# Designing a minibinder against a YbjN domain-containing protein

The target is a YbjN domain-containing protein from Alphaproteobacteria.

Target sequence: MRKIIVAASLWMAALATPGLTADREACGAGLVCASDPQTVVKALQAAGYKALLSKSKQTGNPKIESAASGYDYSIFFYECEQTLHCGSLQFQVSFEDDGGNTPELANKWNKDKRFAQMSVWDDGSLAVAYDVTTVGGLNQKNFADVIDWWTVMLGEASKFFKENPAPAK

Starting binder: RKMKAPFTPSEVKDMFKIFANEFKELTAEFNDAVSAGDKKKTKEFAEDLKEASEQYKVFLSLI

Computed backbone of the complex, before any changes:
């Protein structure tokens, strides 16, 4: 464990002083920031979606559970400093192993779709994910469009699964 | 495709404890503000209770 005195970091954290670059400032008024998870919750609710804020057991970072287009999905928070001051979001929906989750299936999606990527994980599950940076804060119109694209891609996932059904048992 | 469940049984138990503790704390703070005649804090804690209730309702919809 590092025993370095936090007092030195206070110099680094003397934020937007005239002689230093501003960095990870408070989320600007009216903006949506991964560094302030409530702004993400409120923006989802304003768009008409439920949003449950919790913590990821794997990372300790903030996490949001929501639903759209017939799917329950998570928003994971990344680029965090000790679970705070997060810089980015990943929207993700995951599906259980059904014997048909193959790299070939994922590539069929990935070569043809924008915004969201599909991947097969070590446990055989399939994930559809969409990463968004919030450094500098997104305005409300920007974030509403982020949500809109995600919900469109969830709809595309439904169509894709109809065209590529799970193997018969 | 069948979606993975959003919470494990252990996470469900943890979430119930978190909500129970939050409601207990907010109710105490609300009552203290009312007793002190602090109308601004009374309103703020009432909104916090409302938000916690909305979050709890969402949680119940996911289990």
């Amino acid at each position: 464990m590092r025993k370095i005195i936090v007092a030195a970091s206070l110099w680094m954290a003397a934020l937007a002083t005239p002689g230093l670059t501003a960095d990870r400032e408070a989320c600007g008024a009216g903006l949506v920031c991964a560094s302030d998870p409530q702004t993400v919750v409120k923006a989802l609710q304003a768009a008409g979606y439920k949003a449950l804020l919790s913590k990821s057991k794997q990372t300790g970072n903030p996490k949001i559970e929501s639903a759209a287009s017939g799917y329950d999905y998570s928003i994971f928070f990344y680029e965090c400093e000790q679970t705070l001051h997060c810089g980015s979001l990943q929207f993700q929906v995951s599906f259980e192993d059904d014997g048909g989750n193959t790299p070939e299936l994922a590539n069929k999606w990935n070569k043809d779709k924008r915004f969201a990527q599909m991947s097969v994980w070590d446990d055989g599950s399939l994930a559809v994910a969409y990463d968004v940076t919030t450094v500098g804060g997104l305005n409300q119109k920007n974030f509403a469009d982020v949500i809109d694209w995600w919900t469109v891609m969830l709809g595309e996932a439904s169509k894709f699964f109809k065209e590529n059904p799970a193997p018969a048992k | 495709r069948k979606m993975k469940a959003p919470f494990t049984p252990s996470e469900v138990k943890d979430m119930f404890k978190i909500f129970a503790n939050e409601f207990k704390e907010l109710t105490a703070e609300f009552n203290d503000a009312v007793s002190a005649g602090d109308k601004k804090k009374t309103k703020e804690f009432a909104e916090d209770l409302k938000e916690a209730s909305e979050q709890y309702k969402v949680f119940l919809s996911l289990i």

Every structure and binding outcome here is a computed prediction, not a measurement.

Mutant 1. E11Q against the starting binder, our first template, is a tie in predicted binding. Position 11 lies in the binder's first helix and rests against the target's K57 as either glutamate or glutamine. The negative charge seems to add little, even beside a lysine, and the template keeps E11.

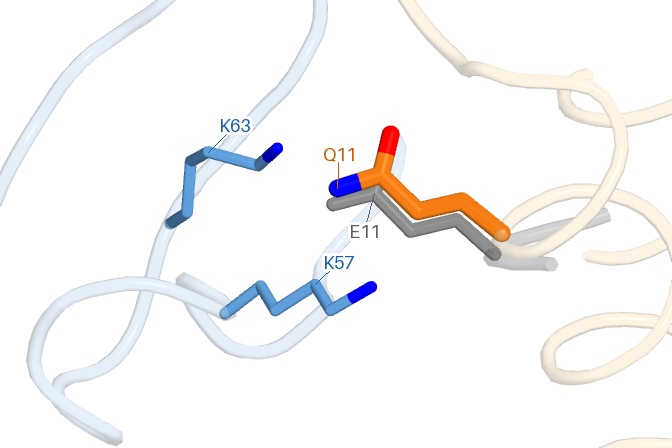
E11Q near K57 and K63, with the old side chain in gray, the new one in orange and the target's residues in blue. Dashes in these pictures mark polar contacts in a single prediction; only those that persist from model to model count as bonds in the text.

Mutant 2. After K2G, predicted affinity is about the same. This residue in the binder's N-terminal loop makes a backbone-to-backbone hydrogen bond with target E96. Glycine gives up the lysine's packing against E96 but keeps that bond, which may be why the side chain is dispensable. The template stands.

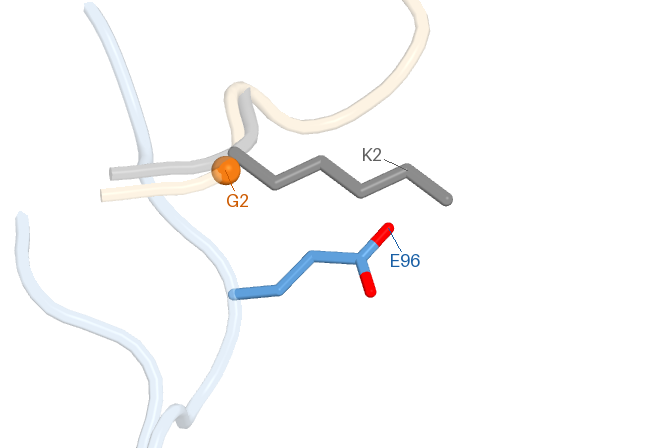
K2G beside target E96.

Mutant 3. S61A+L62N reduces predicted binding. Near the end of the template's second helix, S61 hydrogen-bonds to target K50, while L62 lies against target L52 and E65. The mutant cannot be placed reliably on the target. Losing the hydroxyl or putting a polar amide on a hydrophobic contact could each be responsible, and neither mutation is kept.

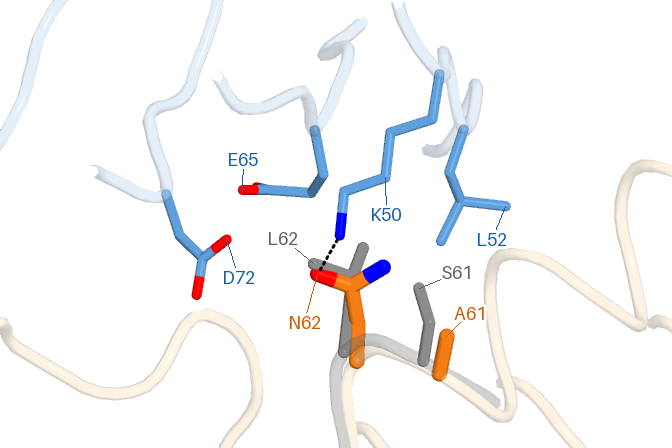
S61A+L62N with target K50, L52, E65 and D72.

Mutant 4. With R1Q+L62Q introduced, predicted affinity falls. The binder's R1 lies along target F95 and F161, forms a salt bridge with D98 and hydrogen-bonds to N101. Glutamine is shorter and uncharged, and at position 62 it makes a hydrophobic contact polar. No dependable model of the complex emerges, and the cost cannot be divided between the mutations.

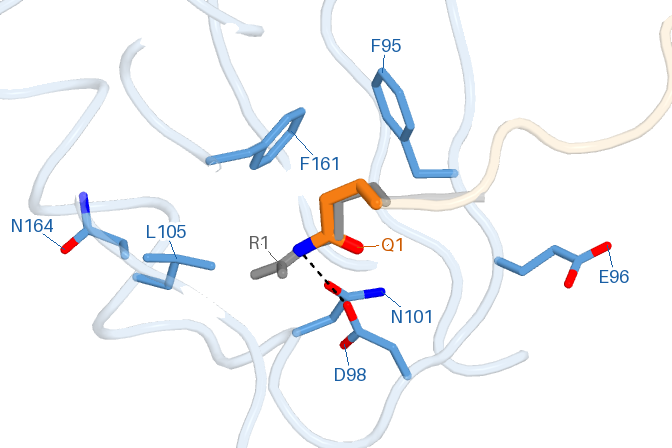
R1Q among target residues including F95, D98, N101 and F161.

Mutant 5. D14E versus the template is a draw in modeled binding. In the first helix, D14 forms a salt bridge with target K57, whereas the longer glutamate finds no lasting partner. That bridge appears to be worth little, as is common for ion pairs exposed to water. D14 stays.

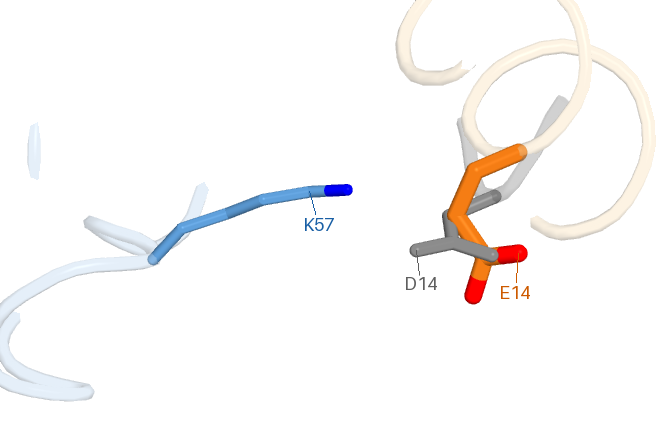
D14E near target K57.

Mutant 6. Predicted affinity after F59R+L62K is greatly reduced. Both original residues sit in the second helix and cover target L52, and both become positively charged. The mutant's placement is too uncertain to read contacts from, but a plausible explanation is that charged groups make poor partners for leucine, especially with the target's own K50 nearby.

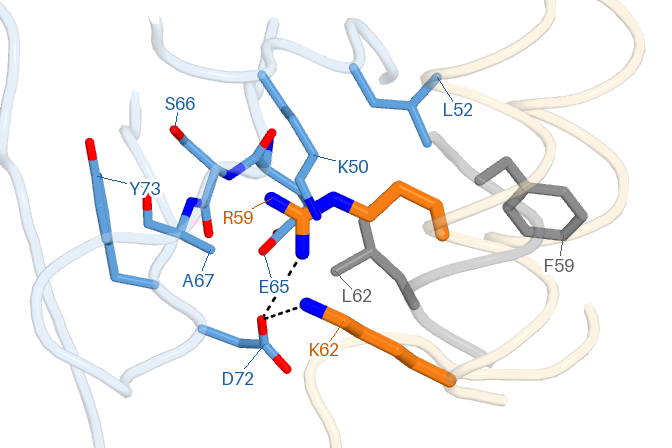
F59R+L62K with target residues including K50, L52, E65 and D72.

Mutant 7. K4R does essentially nothing to predicted binding. In the N-terminal loop, arginine preserves the lysine's backbone hydrogen bond with target S94 and its salt bridge with D123, though it no longer touches F95 or S125. The two basic side chains look interchangeable, and the template keeps K4.

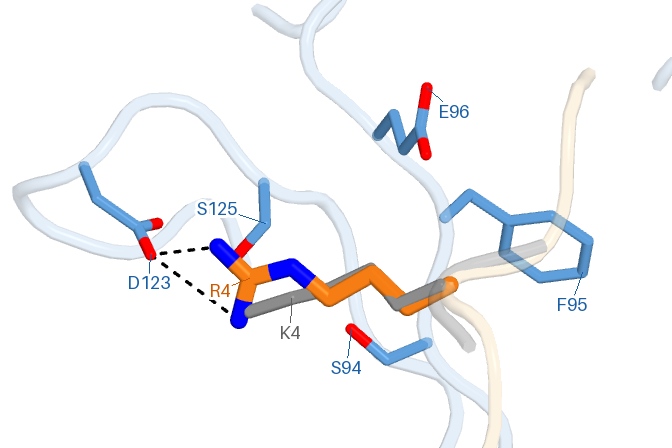
K4R with target S94, F95, E96, D123 and S125.

Mutant 8. With Q55F in place, predicted affinity drops sharply. From the second helix, Q55 hydrogen-bonds to the backbone of target A51 and L53 while leaning on L52 between them. The mutant has no trustworthy bound structure. Phenylalanine cannot make those bonds and adds bulk, so this site probably needs a polar partner for the target's backbone, despite the leucine next door.

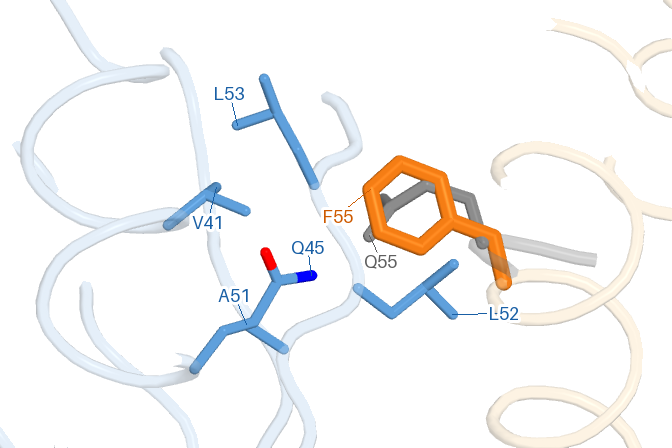
Q55F with target V41, Q45, A51, L52 and L53.

Mutant 9. M3Q+L62F against the template gives the predicted advantage to the mutant, which becomes the new template. F62 retains the leucine's contacts with target L52 and E65 and extends to K50, S66 and D72. In the loop, Q3 still meets target Y71, V93 and F95 and adds a hydrogen bond to the D72 backbone. Some contacts lapse elsewhere, including the salt bridge from binder E51 to target K42. The ring's broader reach is an appealing explanation, but the two mutations arrive together, so neither can claim the gain.

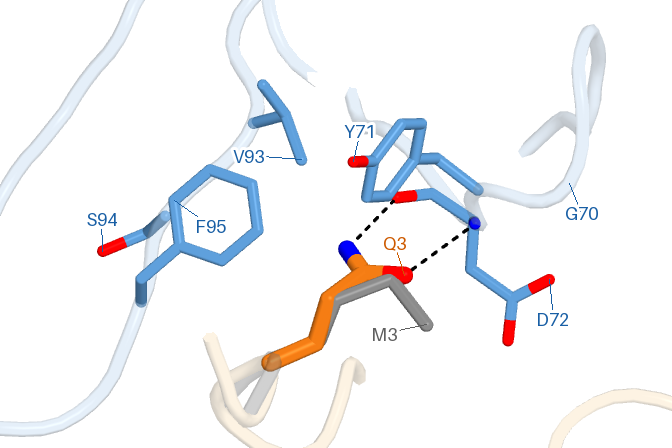
M3Q among target residues including Y71, D72, V93 and F95.

Mutant 10. After F62R, computed affinity is much lower. Arginine forms salt bridges with target E65 and D72 and a hydrogen bond to the S66 backbone, which sounds attractive. However, it abandons K50 and L52, and binder S61 loses its bond to K50. The new polar contacts apparently cannot repay the lost hydrophobic packing and the cost of stripping water from charges. F62 stays.

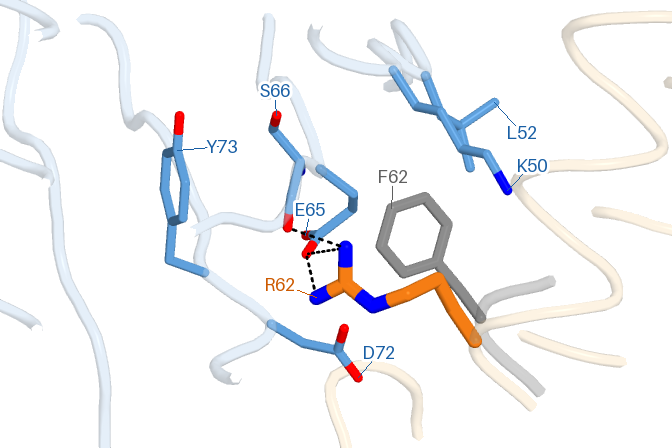
F62R with target K50, L52, E65, S66, D72 and Y73.

Mutant 11. P6L improves predicted binding and joins the template. The proline in this loop position only grazes target K63, E65 and D72, whereas leucine settles against E65, D72 and Y73. Binder Q55 also picks up contacts along target A51 to L53. The longer side chain probably fills space that proline leaves open, though a freer backbone may help too.

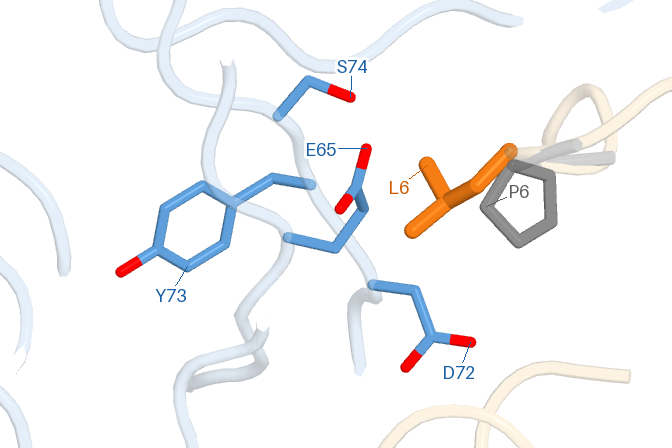
P6L with target E65, D72, Y73 and S74.

Mutant 12. With Q3M+V58T introduced, predicted affinity rises, and both mutations are carried forward. Methionine returns to position 3, giving up the hydrogen bond to the target's D72 backbone and reaching Y71 as well as D72, V93 and F95. In the second helix, T58 touches target K50 and L52 just as valine does. Methionine may better suit its largely hydrophobic surroundings, but threonine's contribution cannot be separated out.

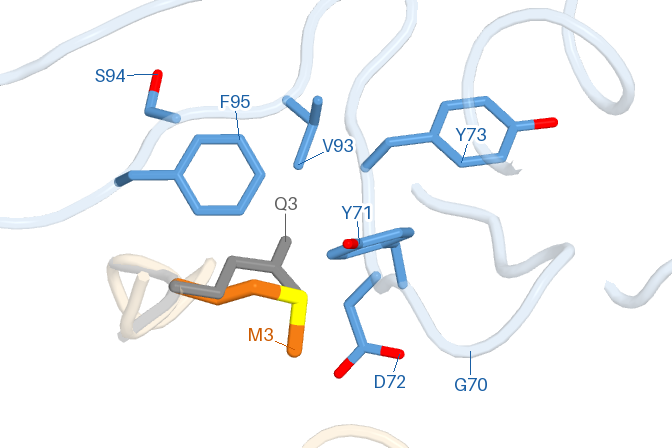
Q3M among target residues including Y71, D72, V93 and F95.

Mutant 13. K4I and the template come out level in predicted binding. Isoleucine loses the salt bridge to target D123 but holds on to the backbone bond with S94 and the packing along S94, F95 and E96. This suggests that backbone pairing matters more here than charge. The mutation is not adopted.

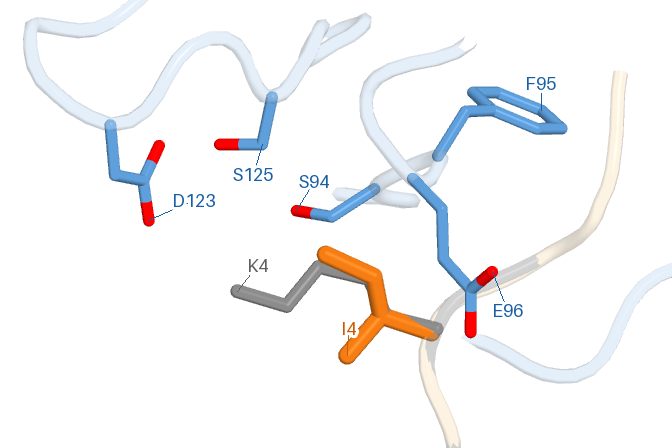
K4I with target S94, F95, E96, D123 and S125.

Mutant 14. Expected affinity after K2E+M15R is reduced. E2 keeps the lysine's backbone bond and packing with target E96, while in the first helix R15 trades methionine's packing against target S54 for a hydrogen bond. These contacts do not clearly explain the loss. An acid near E96 or a new charge at position 15 might be unfavorable, and the template takes neither.

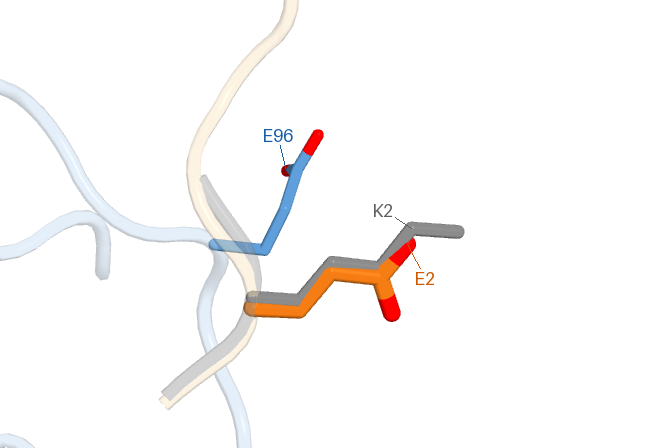
K2E beside target E96.

Mutant 15. T58W+F62E weakens predicted binding by a wide margin. Tryptophan spreads from target K50 and L52 onto E65, S66 and A67, but glutamate loses the phenylalanine's packing and brings a negative charge close to target D72. Contacts also shift elsewhere: the first helix gains some, while binder Q55 loses its bond to target L53. Repulsion and lost packing at position 62 are likely contributors, although the bulky tryptophan could also disturb the fit.

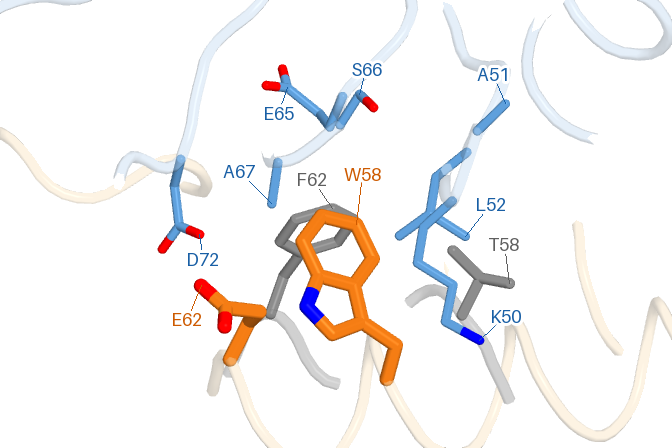
T58W+F62E with target residues including K50, L52, E65, A67 and D72.

Mutant 16. With K4F+F59L introduced, modeled affinity falls steeply. F4 keeps the backbone bond to target S94 and loses the D123 salt bridge, while L59 still touches target L52. The contacts change too little to explain so large a drop. Since K4I sheds the same bridge harmlessly, suspicion falls on the ring at position 4 or the smaller side chain at 59, but neither is tested alone.

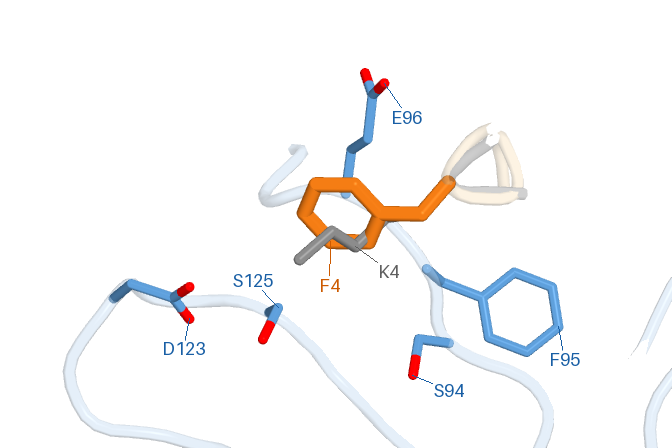
K4F with target S94, F95, E96, D123 and S125.

Mutant 17. M3E+T58I versus the template leaves the predicted advantage with the template. E3 keeps methionine's neighbors and hydrogen-bonds to the backbone of target D72, but its charge sits close to that aspartate's own. I58 retains the contacts with target K50 and L52, while binder F7 slips off L52. An acid in a hydrophobic site beside another acid is a plausible liability, though isoleucine may share the blame.

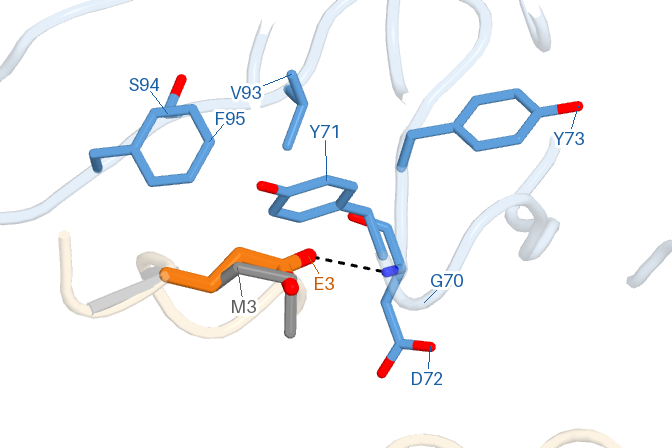
M3E among target residues including Y71, D72, V93 and F95.

Mutant 18. After M3L+S53A, predicted affinity is essentially unchanged. Leucine contacts target Y71, D72 and F95 but misses V93, and binder position 53, in the second helix, has no stable contact with the target before or after. Another aliphatic side chain therefore seems acceptable at position 3, and the template stays as it is.

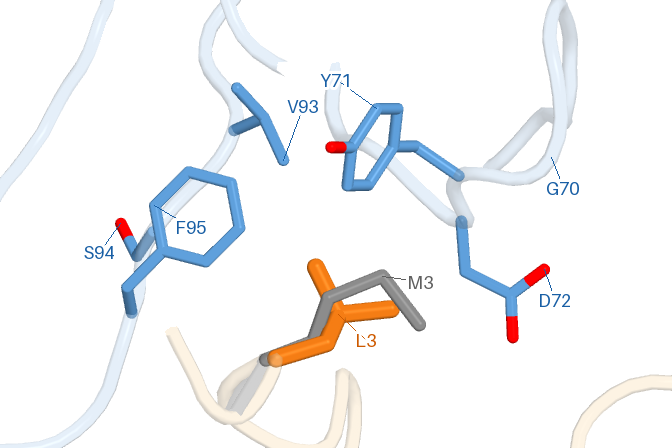
M3L among target residues including Y71, D72, V93 and F95.

The best design overall is mutant 12, which differs from the starting binder by P6L+V58T+L62F. It is predicted to bind far better than the start, and its interface is modeled with confidence.

Final binder: RKMKALFTPSEVKDMFKIFANEFKELTAEFNDAVSAGDKKKTKEFAEDLKEASEQYKTFLSFI

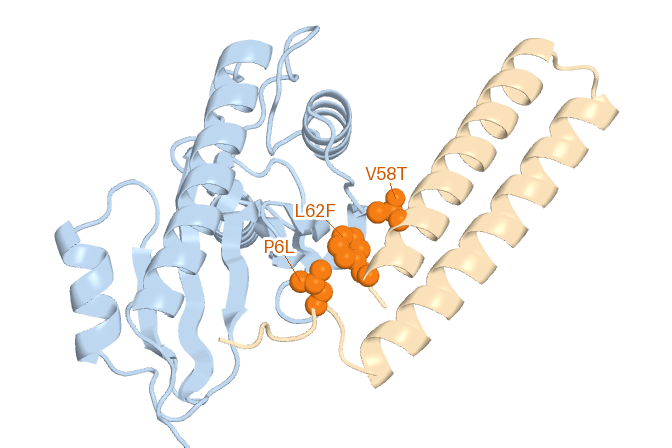
The final complex, with the target in pale blue, the binder in pale orange and the side chains that differ from the start as orange spheres.

The predictions favor a binder that grips this target with both its N-terminal loop and its second helix. In the loop, positions 2 and 4 pair backbone to backbone with target E96 and S94, and their side chains have some freedom: glycine is tolerated at 2, and arginine or isoleucine at 4. Position 3 suits methionine or leucine against target Y71 and F95, and position 6 prefers leucine to proline beside target D72 and Y73. The binder's R1 combines aromatic neighbors with a salt bridge to target D98 and looks worth keeping, although it is never changed alone.

On the second helix, the predictions favor covering target L52 while satisfying the backbone on either side of it. The best design does this with phenylalanines at 59 and 62, a compact threonine at 58 and a hydrogen-bonding glutamine at 55. The first helix's acidic contacts with target K57 appear to matter much less.

The clearest things to avoid are phenylalanine at 55 and arginine at 62. Every mutant with a polar or charged residue at 62 is predicted to bind worse, as are the paired mutants that bring an acid close to target D72. On this surface, a new salt bridge appears to be a poor trade for well-fitted hydrophobic packing.